# Side-chain preferences at a nanobody interface with a core-binding domain protein

The target was a core-binding (CB) domain-containing protein from Peptococcaceae, of which this sequence may be a single domain: MRASYKKYPEMLVNQLLDQLSDIARQSRAGWVKTRRVRYHQVKPFIHFLGSRFRLKDIRDIQPMHVQAYIKYRLENEKVSDKTVFTDISTIRFWHRQIPMRRYLIPINKLLLGELLLNGQEFRQKW

The starting binder was a nanobody (VHH) of 114 residues: QVQLQESGGGLVQAGGSLRLSCAASGSTSSFRLMGWYRQAPGKQREFVAISIGRVIFYAGSVKGRFTISRDNAKNTVYLQMNSLEPEDTAVYYCNVLGPRGNYWGQGTQVTVSA

This is the structural model for those sequences.
Amino acid sequence: MRASYKKYPEMLVNQLLDQLSDIARQSRAGWVKTRRVRYHQVKPFIHFLGSRFRLKDIRDIQPMHVQAYIKYRLENEKVSDKTVFTDISTIRFWHRQIPMRRYLIPINKLLLGELLLNGQEFRQKW
Amino acid sequence: QVQLQESGGGLVQAGGSLRLSCAASGSTSSFRLMGWYRQAPGKQREFVAISIGRVIFYAGSVKGRFTISRDNAKNTVYLQMNSLEPEDTAVYYCNVLGPRGNYWGQGTQVTVSA
Repeated sequence: MRASYKKYPEMLVNQLLDQLSDIARQSRAGWVKTRRVRYHQVKPFIHFLGSRFRLKDIRDIQPMHVQAYIKYRLENEKVSDKTVFTDISTIRFWHRQIPMRRYLIPINKLLLGELLLNGQEFRQKW
Repeated sequence: QVQLQESGGGLVQAGGSLRLSCAASGSTSSFRLMGWYRQAPGKQREFVAISIGRVIFYAGSVKGRFTISRDNAKNTVYLQMNSLEPEDTAVYYCNVLGPRGNYWGQGTQVTVSA
């Protein structure tokens, strides 16, 4: 049965999680226990990508997605500053392992420094 | 609703110092992500300094000369600007991330004469 538009974000989230699982099974980065923890920690970001951006492919993760997630975590979920930096570190851990990724995530100074610049410089978002 | 008011700008000779303030009103909580940006005539607005919790980043052109700090009790962020150069001439804006997105102040002019 084809998914309805009401269920479309859930299907995209599951598709992204499957893609991440493939990366996790092939990963040799760090210790097995650490990878397991980082996989759990990144799942909320994957949910955010599928539900808020309708992302279909983890290779398309862009700096703007990370910035939007940081805004969401700080203002909507009220997480600590330490948690936000853990979030960024966890995202970078998995992102650098994505084969054929289309975008780079800049260093924290640029990522966070550009976070508050204006939506006008991103005004061609559709 | 959050409103931001910058102050402390003015005219100063090269080598001088200024301290900018940005007071936030209309909010009951401290801001987690606050920053200073500047825009010189004919140029794009650029990042100067940003604070997220205790972590601070500076633009390369101001590092070592400028210091961002804040007073959470007063909901105020500061920019101490030392060793000012004519190239620092710009309108300085504060920006904070609040509940409904980011908020900008109206700006304060800083002019550094040779």

The site was mostly helical. One side ran from target Lys71 to Phe85, with a loop in the middle, and the other from Asn108 to Gly119. Residues are numbered sequentially along each chain, without an antibody numbering scheme. All structures and effects described here came from a prediction model, and real binding may differ.

Each candidate carried one mutation and was compared with the parent sequence, meaning the best design up to that point.

## The CDR loops against the helical face

L97Q, in CDR3, caused a large fall in predicted affinity. Binder Leu97 had rested against target Lys71, Leu74 and Glu75, whereas the glutamine variant could not be docked with confidence. Leucine can cover both another leucine and the hydrocarbon stems of charged residues, a role probably ill suited to a polar amide.

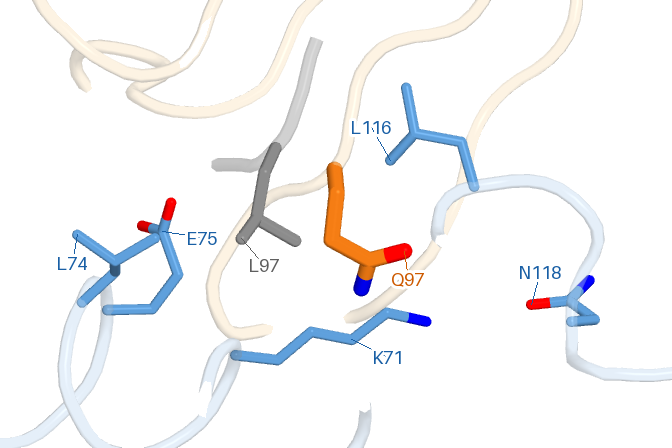
L97Q with target Lys71, Leu74, Glu75, Leu116 and Asn118, showing the old side chain in gray, the new one in orange and target residues in blue. Here and below, any dashes link polar atoms that lie close in one sampled model; the text goes by what most predictions agree on, which may be fewer bonds.

Y58F, in CDR2, left predicted affinity essentially unchanged. Tyrosine and phenylalanine both only grazed target Lys109, so the hydroxyl appeared to contribute little. Binder Phe47 lost contact with target Gly113, and binder Phe57 with Asn108, at no evident cost. The parent sequence was retained.

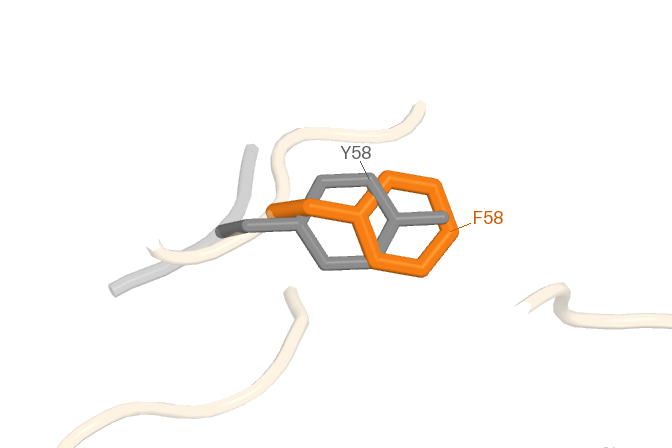
Y58F, with no target residue near enough to be drawn.

With F57S, one position earlier, the modelled interface deteriorated sharply. The ring of binder Phe57 had lain across target Asn108, Lys109 and Leu112, and no reliable arrangement emerged with serine. A small polar side chain presumably could not replace that broad nonpolar cover.

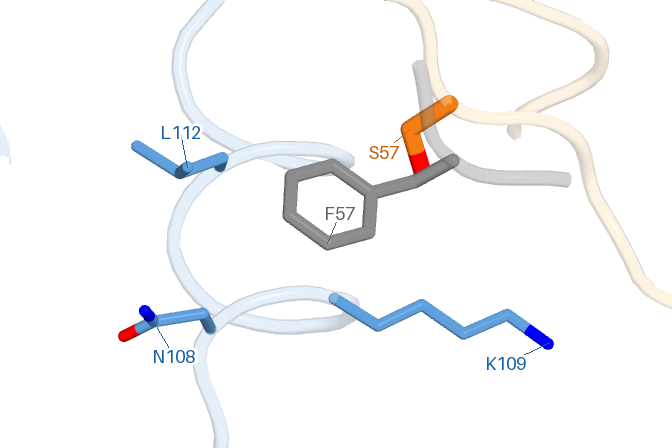
F57S with target Asn108, Lys109 and Leu112.

Predicted affinity fell with V55L, also in CDR2. Leucine met target Phe85 just as valine had, gaining no new partner, while binder Phe57 lost contact with Asn108. The longer side chain may have displaced the loop, although the same loss had been harmless with Y58F and so did not explain the result alone.

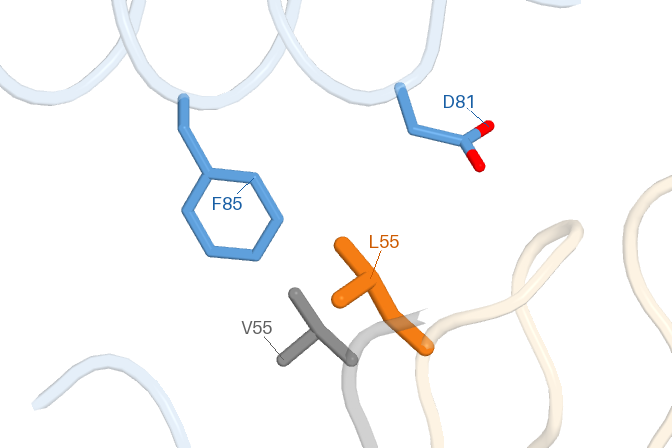
V55L with target Asp81 and Phe85.

R32L, in CDR1, lowered predicted affinity severely. Binder Arg32 had formed a salt bridge with target Asp81 and hydrogen bonds to the backbone of Leu74 and Val79. Leucine can make neither kind of interaction through its side chain, and the model found no trustworthy placement for the variant. This part of the target seemed to need a long hydrogen-bond donor.

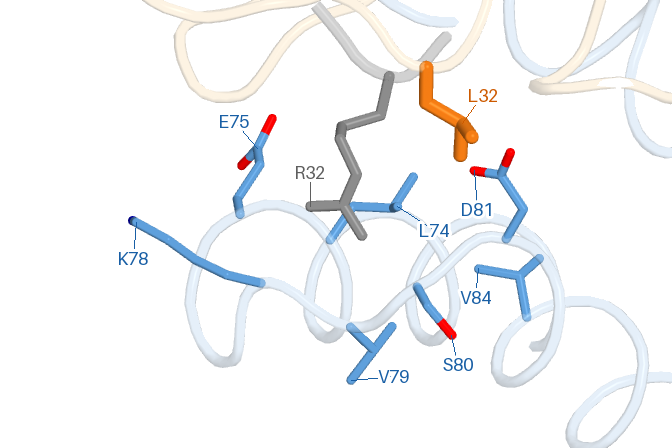
R32L with target Leu74, Glu75, Val79, Asp81 and neighbouring residues.

## CDR3 and the start of CDR2

The modelled interface improved with N95V, at the base of CDR3. Both asparagine and valine touched target Leu116, but valine offered it a wholly nonpolar surface, plausibly a better match. Elsewhere, binder Arg32 and Tyr37 gained hydrogen bonds to the backbone of target Asn76 and Leu116, respectively, and binder Arg45 formed a salt bridge with Glu121. Binder Leu97 lost contact with Glu75. This candidate became the parent sequence.

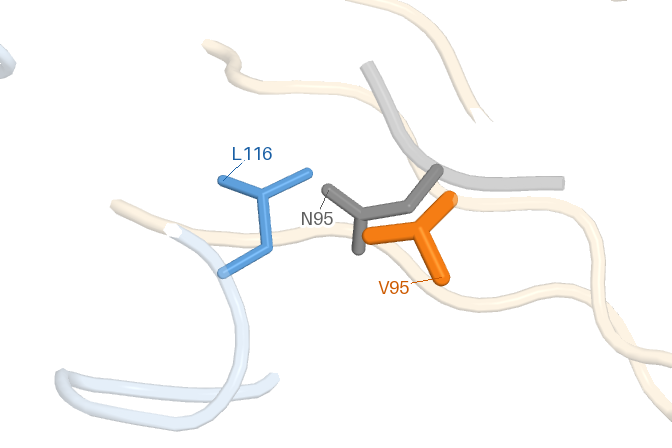
N95V with target Leu116.

Y103V, at the other end of CDR3, made no appreciable difference to predicted affinity. Binder Tyr103 had leaned on target Phe122, which valine scarcely reached, suggesting that this aromatic contact was dispensable. Binder Ile50 picked up target Leu116 and binder Leu97 lost Leu74. The mutation was not kept.

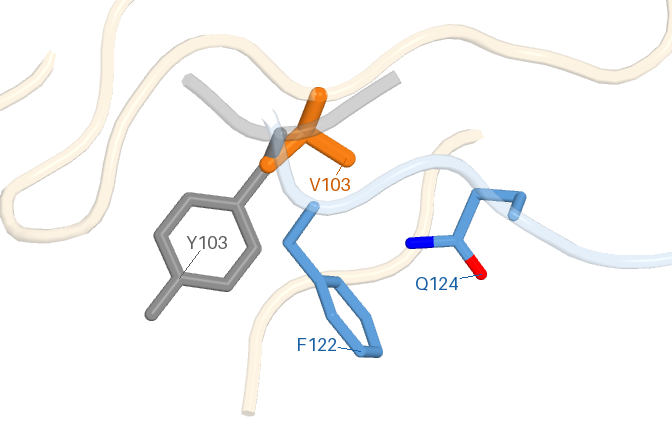
Y103V with target Phe122 and Gln124.

I50V, in CDR2, raised predicted affinity. In the parent sequence, binder Ile50 had touched target Leu112; valine instead sat against Gly113. Glycine leaves the helix backbone exposed, and a shorter side chain may have fitted it more closely. Binder Arg54 gained a backbone hydrogen bond to target Asp81, and Leu97 regained Glu75. However, binder Arg32 lost its salt bridge, its bond to Asn76 and its nonpolar contact with Leu74, so the contacts only partly accounted for the gain. I50V was carried forward with N95V.

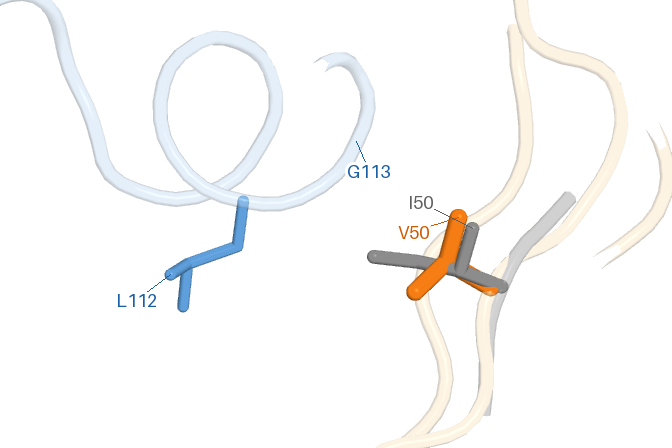
I50V with target Leu112 and Gly113.

Predicted affinity held steady with P99T, in CDR3. Neither proline nor threonine did more than brush target Glu75. Binder Arg32 recovered the interactions it had just lost, while the Arg54 bond to Asp81 and the Leu97 contact with Glu75 disappeared, so these alternative arrangements seemed comparable. The parent sequence stayed in place.

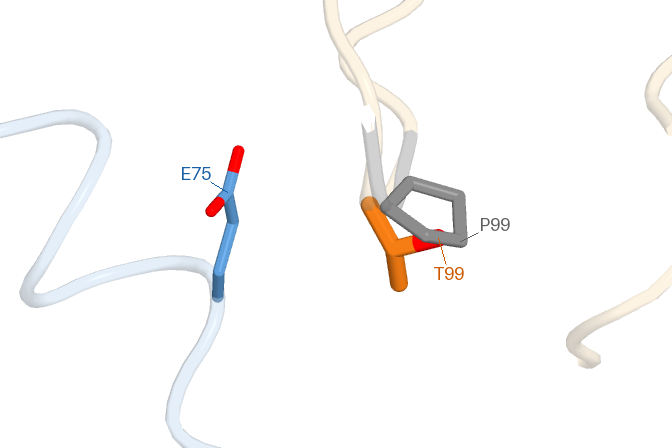
P99T with target Glu75.

## Binder positions 95 to 97

V95I made the modelled interface deteriorate. Isoleucine kept the contact with target Leu116, but binder Tyr37 lost its hydrogen bond to that residue's backbone. Since asparagine had also done less well than valine, the position appeared to favor a side chain that was both nonpolar and compact.

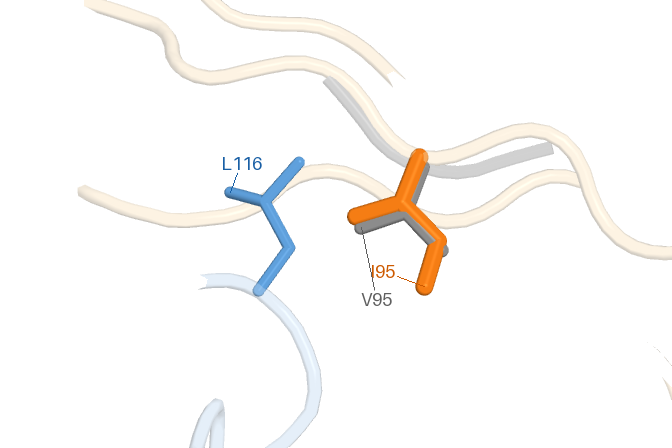
V95I with target Leu116.

A fall in predicted affinity followed V96Y. Binder Val96 had been only marginally in touch with target Leu116, whereas tyrosine lay against Glu75 and hydrogen-bonded to it. Binder Ser30 also bonded to Glu75, and Arg32 regained Leu74. Against this, binder Leu33 lost target Leu74 and Leu116, and Tyr37 lost its bond to the Leu116 backbone. The new polar contacts, which must compete with water, apparently did not repay the loss of leucine packing.

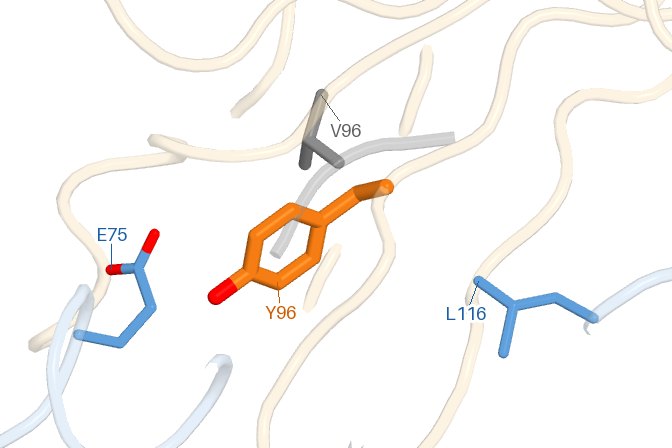
V96Y with target Glu75 and Leu116.

L97F brought a steep drop in predicted affinity. Binder Leu97 had contacted target Lys71 and Glu75; phenylalanine contacted Lys71, Leu115 and Leu116, and the nanobody shifted on the target. Binder Leu33 came away from Leu74 and Leu116, and the Tyr37 hydrogen bond moved from the backbone of Leu116 to that of Leu115. The ring was probably too bulky to fit without disturbing its neighbours.

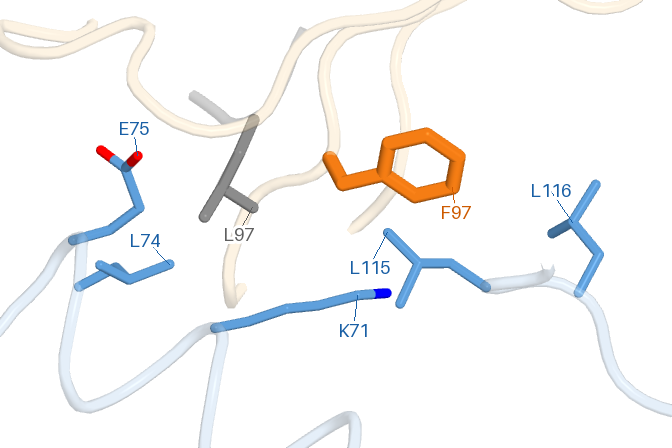
L97F with target Lys71, Leu74, Glu75, Leu115 and Leu116.

## CDR2 and CDR3 around the target's leucines

With I52L, in CDR2, predicted affinity rose. Binder Ile52 had reached only target Leu112, but leucine also met Leu74, Asp81 and Phe85, linking the two sides of the site. Leucine branches farther from the backbone than isoleucine, which may have let it fill this largely nonpolar space. The nanobody shifted, and binder Arg32 recovered its Asp81 salt bridge, Asn76 bond and Leu74 contact. Binder Leu33 lost Leu74, and Tyr37 lost its contacts with Leu116. I52L joined N95V and I50V in the parent sequence.

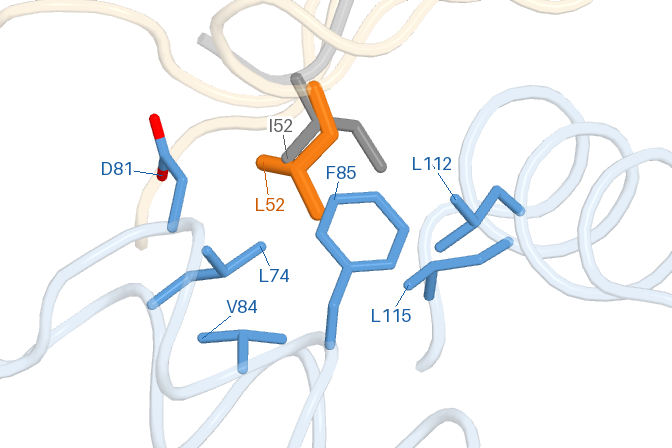
I52L with target Leu74, Asp81, Val84, Phe85, Leu112 and Leu115.

L97Q, introduced into this new background, made the modelled interface deteriorate greatly. Binder Leu97 had by then lain against target Lys71 and Leu115. Glutamine stayed on Lys71 and hydrogen-bonded to its backbone, but gave up Leu115. The nanobody moved, binder Arg32 lost its Leu74 packing and Asn76 bond, and binder Asn102 lost its bond to the Leu117 backbone. An added hydrogen bond seemed a poor substitute for leucine's nonpolar fit.

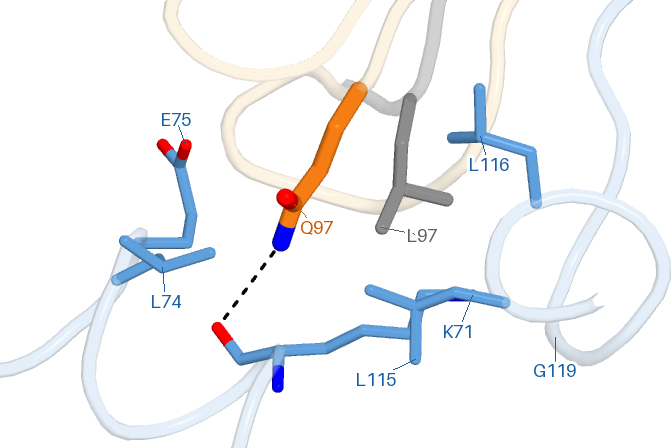
L97Q with target Lys71, Leu74, Glu75, Leu115, Leu116 and Gly119.

Y58R had no clear effect on predicted affinity and was not adopted. Arginine, like tyrosine, stayed at the fringe of target Lys109, and binder Val50 lost a contact with Leu112. Tolerance of both phenylalanine and arginine suggested that position 58 lay largely outside the interface.

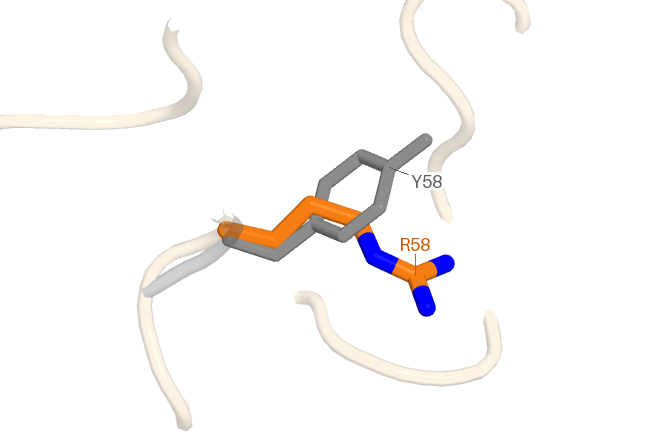
Y58R, with no target residue close enough to appear.

Predicted affinity fell heavily when L97F was made in the same parent sequence. Phenylalanine kept leucine's partners, target Lys71 and Leu115, yet the nanobody was displaced. Binder Leu33 lost Leu115 and Leu116, and Arg32 lost its bond to Asn76. New hydrogen bonds from binder Ser30 to Glu75 and from Tyr37 to the Leu115 backbone did not compensate. In both backgrounds, the ring appeared to crowd Leu33 away from the target.

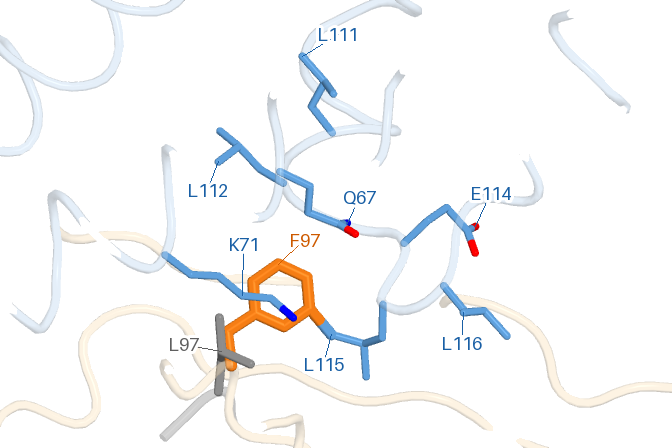
L97F with target Lys71, Leu112, Leu115, Leu116 and neighbouring residues.

V95N, which restored the starting residue, lowered predicted affinity. Asparagine still touched target Leu116, but binder Arg32 lost its Leu74 packing and Asn76 bond, and Leu33 exchanged Leu112 for Leu74. Binder Tyr37 and Arg45 gained contacts with target Leu116 and Leu117, respectively, without rescuing the candidate. The reversal supported the inference that compact, nonpolar valine suited Leu116, and valine was retained.

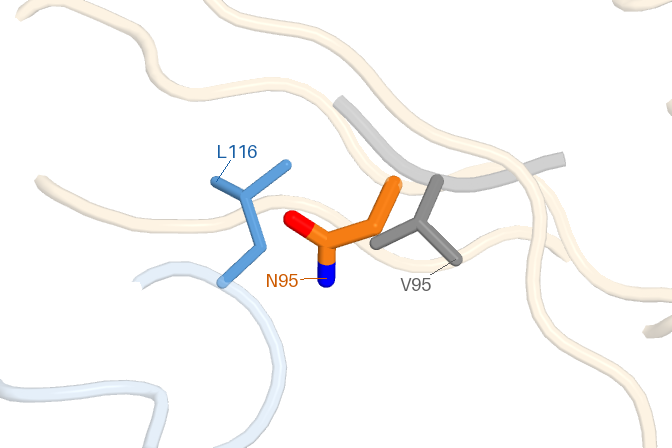
V95N with target Leu116.

## The resulting interface

The best design combined I50V, I52L and N95V. Its predicted affinity was far above that of the starting nanobody, and its interface was modelled with confidence.

Its sequence was: QVQLQESGGGLVQAGGSLRLSCAASGSTSSFRLMGWYRQAPGKQREFVAVSLGRVIFYAGSVKGRFTISRDNAKNTVYLQMNSLEPEDTAVYYCVVLGPRGNYWGQGTQVTVSA

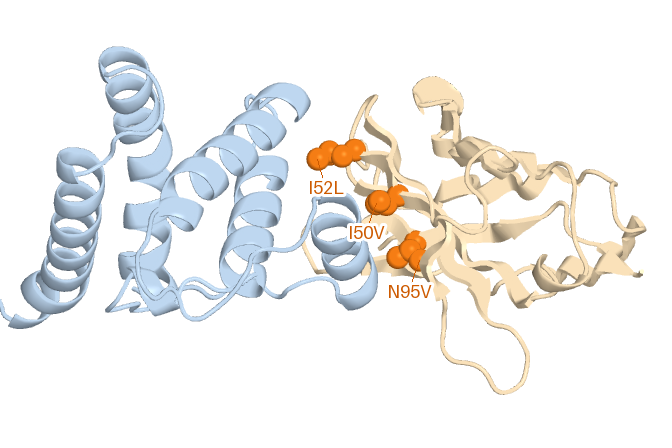
The whole final complex, with the target in pale blue, the binder in pale orange and the side chains that differ from the start as orange spheres.

## What the target asks of a binder

The predictions favored closely fitted nonpolar side chains over the target's leucine-rich surface. On the binder, these were compact valines at position 95, against target Leu116, and position 50, near Leu112 to Leu116, with leucines at position 52, between Leu74, Phe85 and Leu112, and position 97, against Lys71 and Leu115. They also favored the ring of binder Phe57 over target Asn108, Lys109 and Leu112, and valine at position 55 beside Phe85. The main polar anchor was binder Arg32, paired with target Asp81 and the nearby backbone. Binder Leu33, Tyr37, Phe47, Asn102 and Trp104 also contacted the target but were never mutated.

The predictions argued against extra bulk at binder positions 55, 95, 96 and 97, against the polar residues tried at 57, 95 and 97, and against a nonpolar replacement for Arg32. Positions 58, 99 and 103 tolerated the mutations tried but offered no gain. Overall, the model favored filling the space among the target's leucines with side chains of the right size and shape, and disfavored new hydrogen bonds that came at the expense of that packing.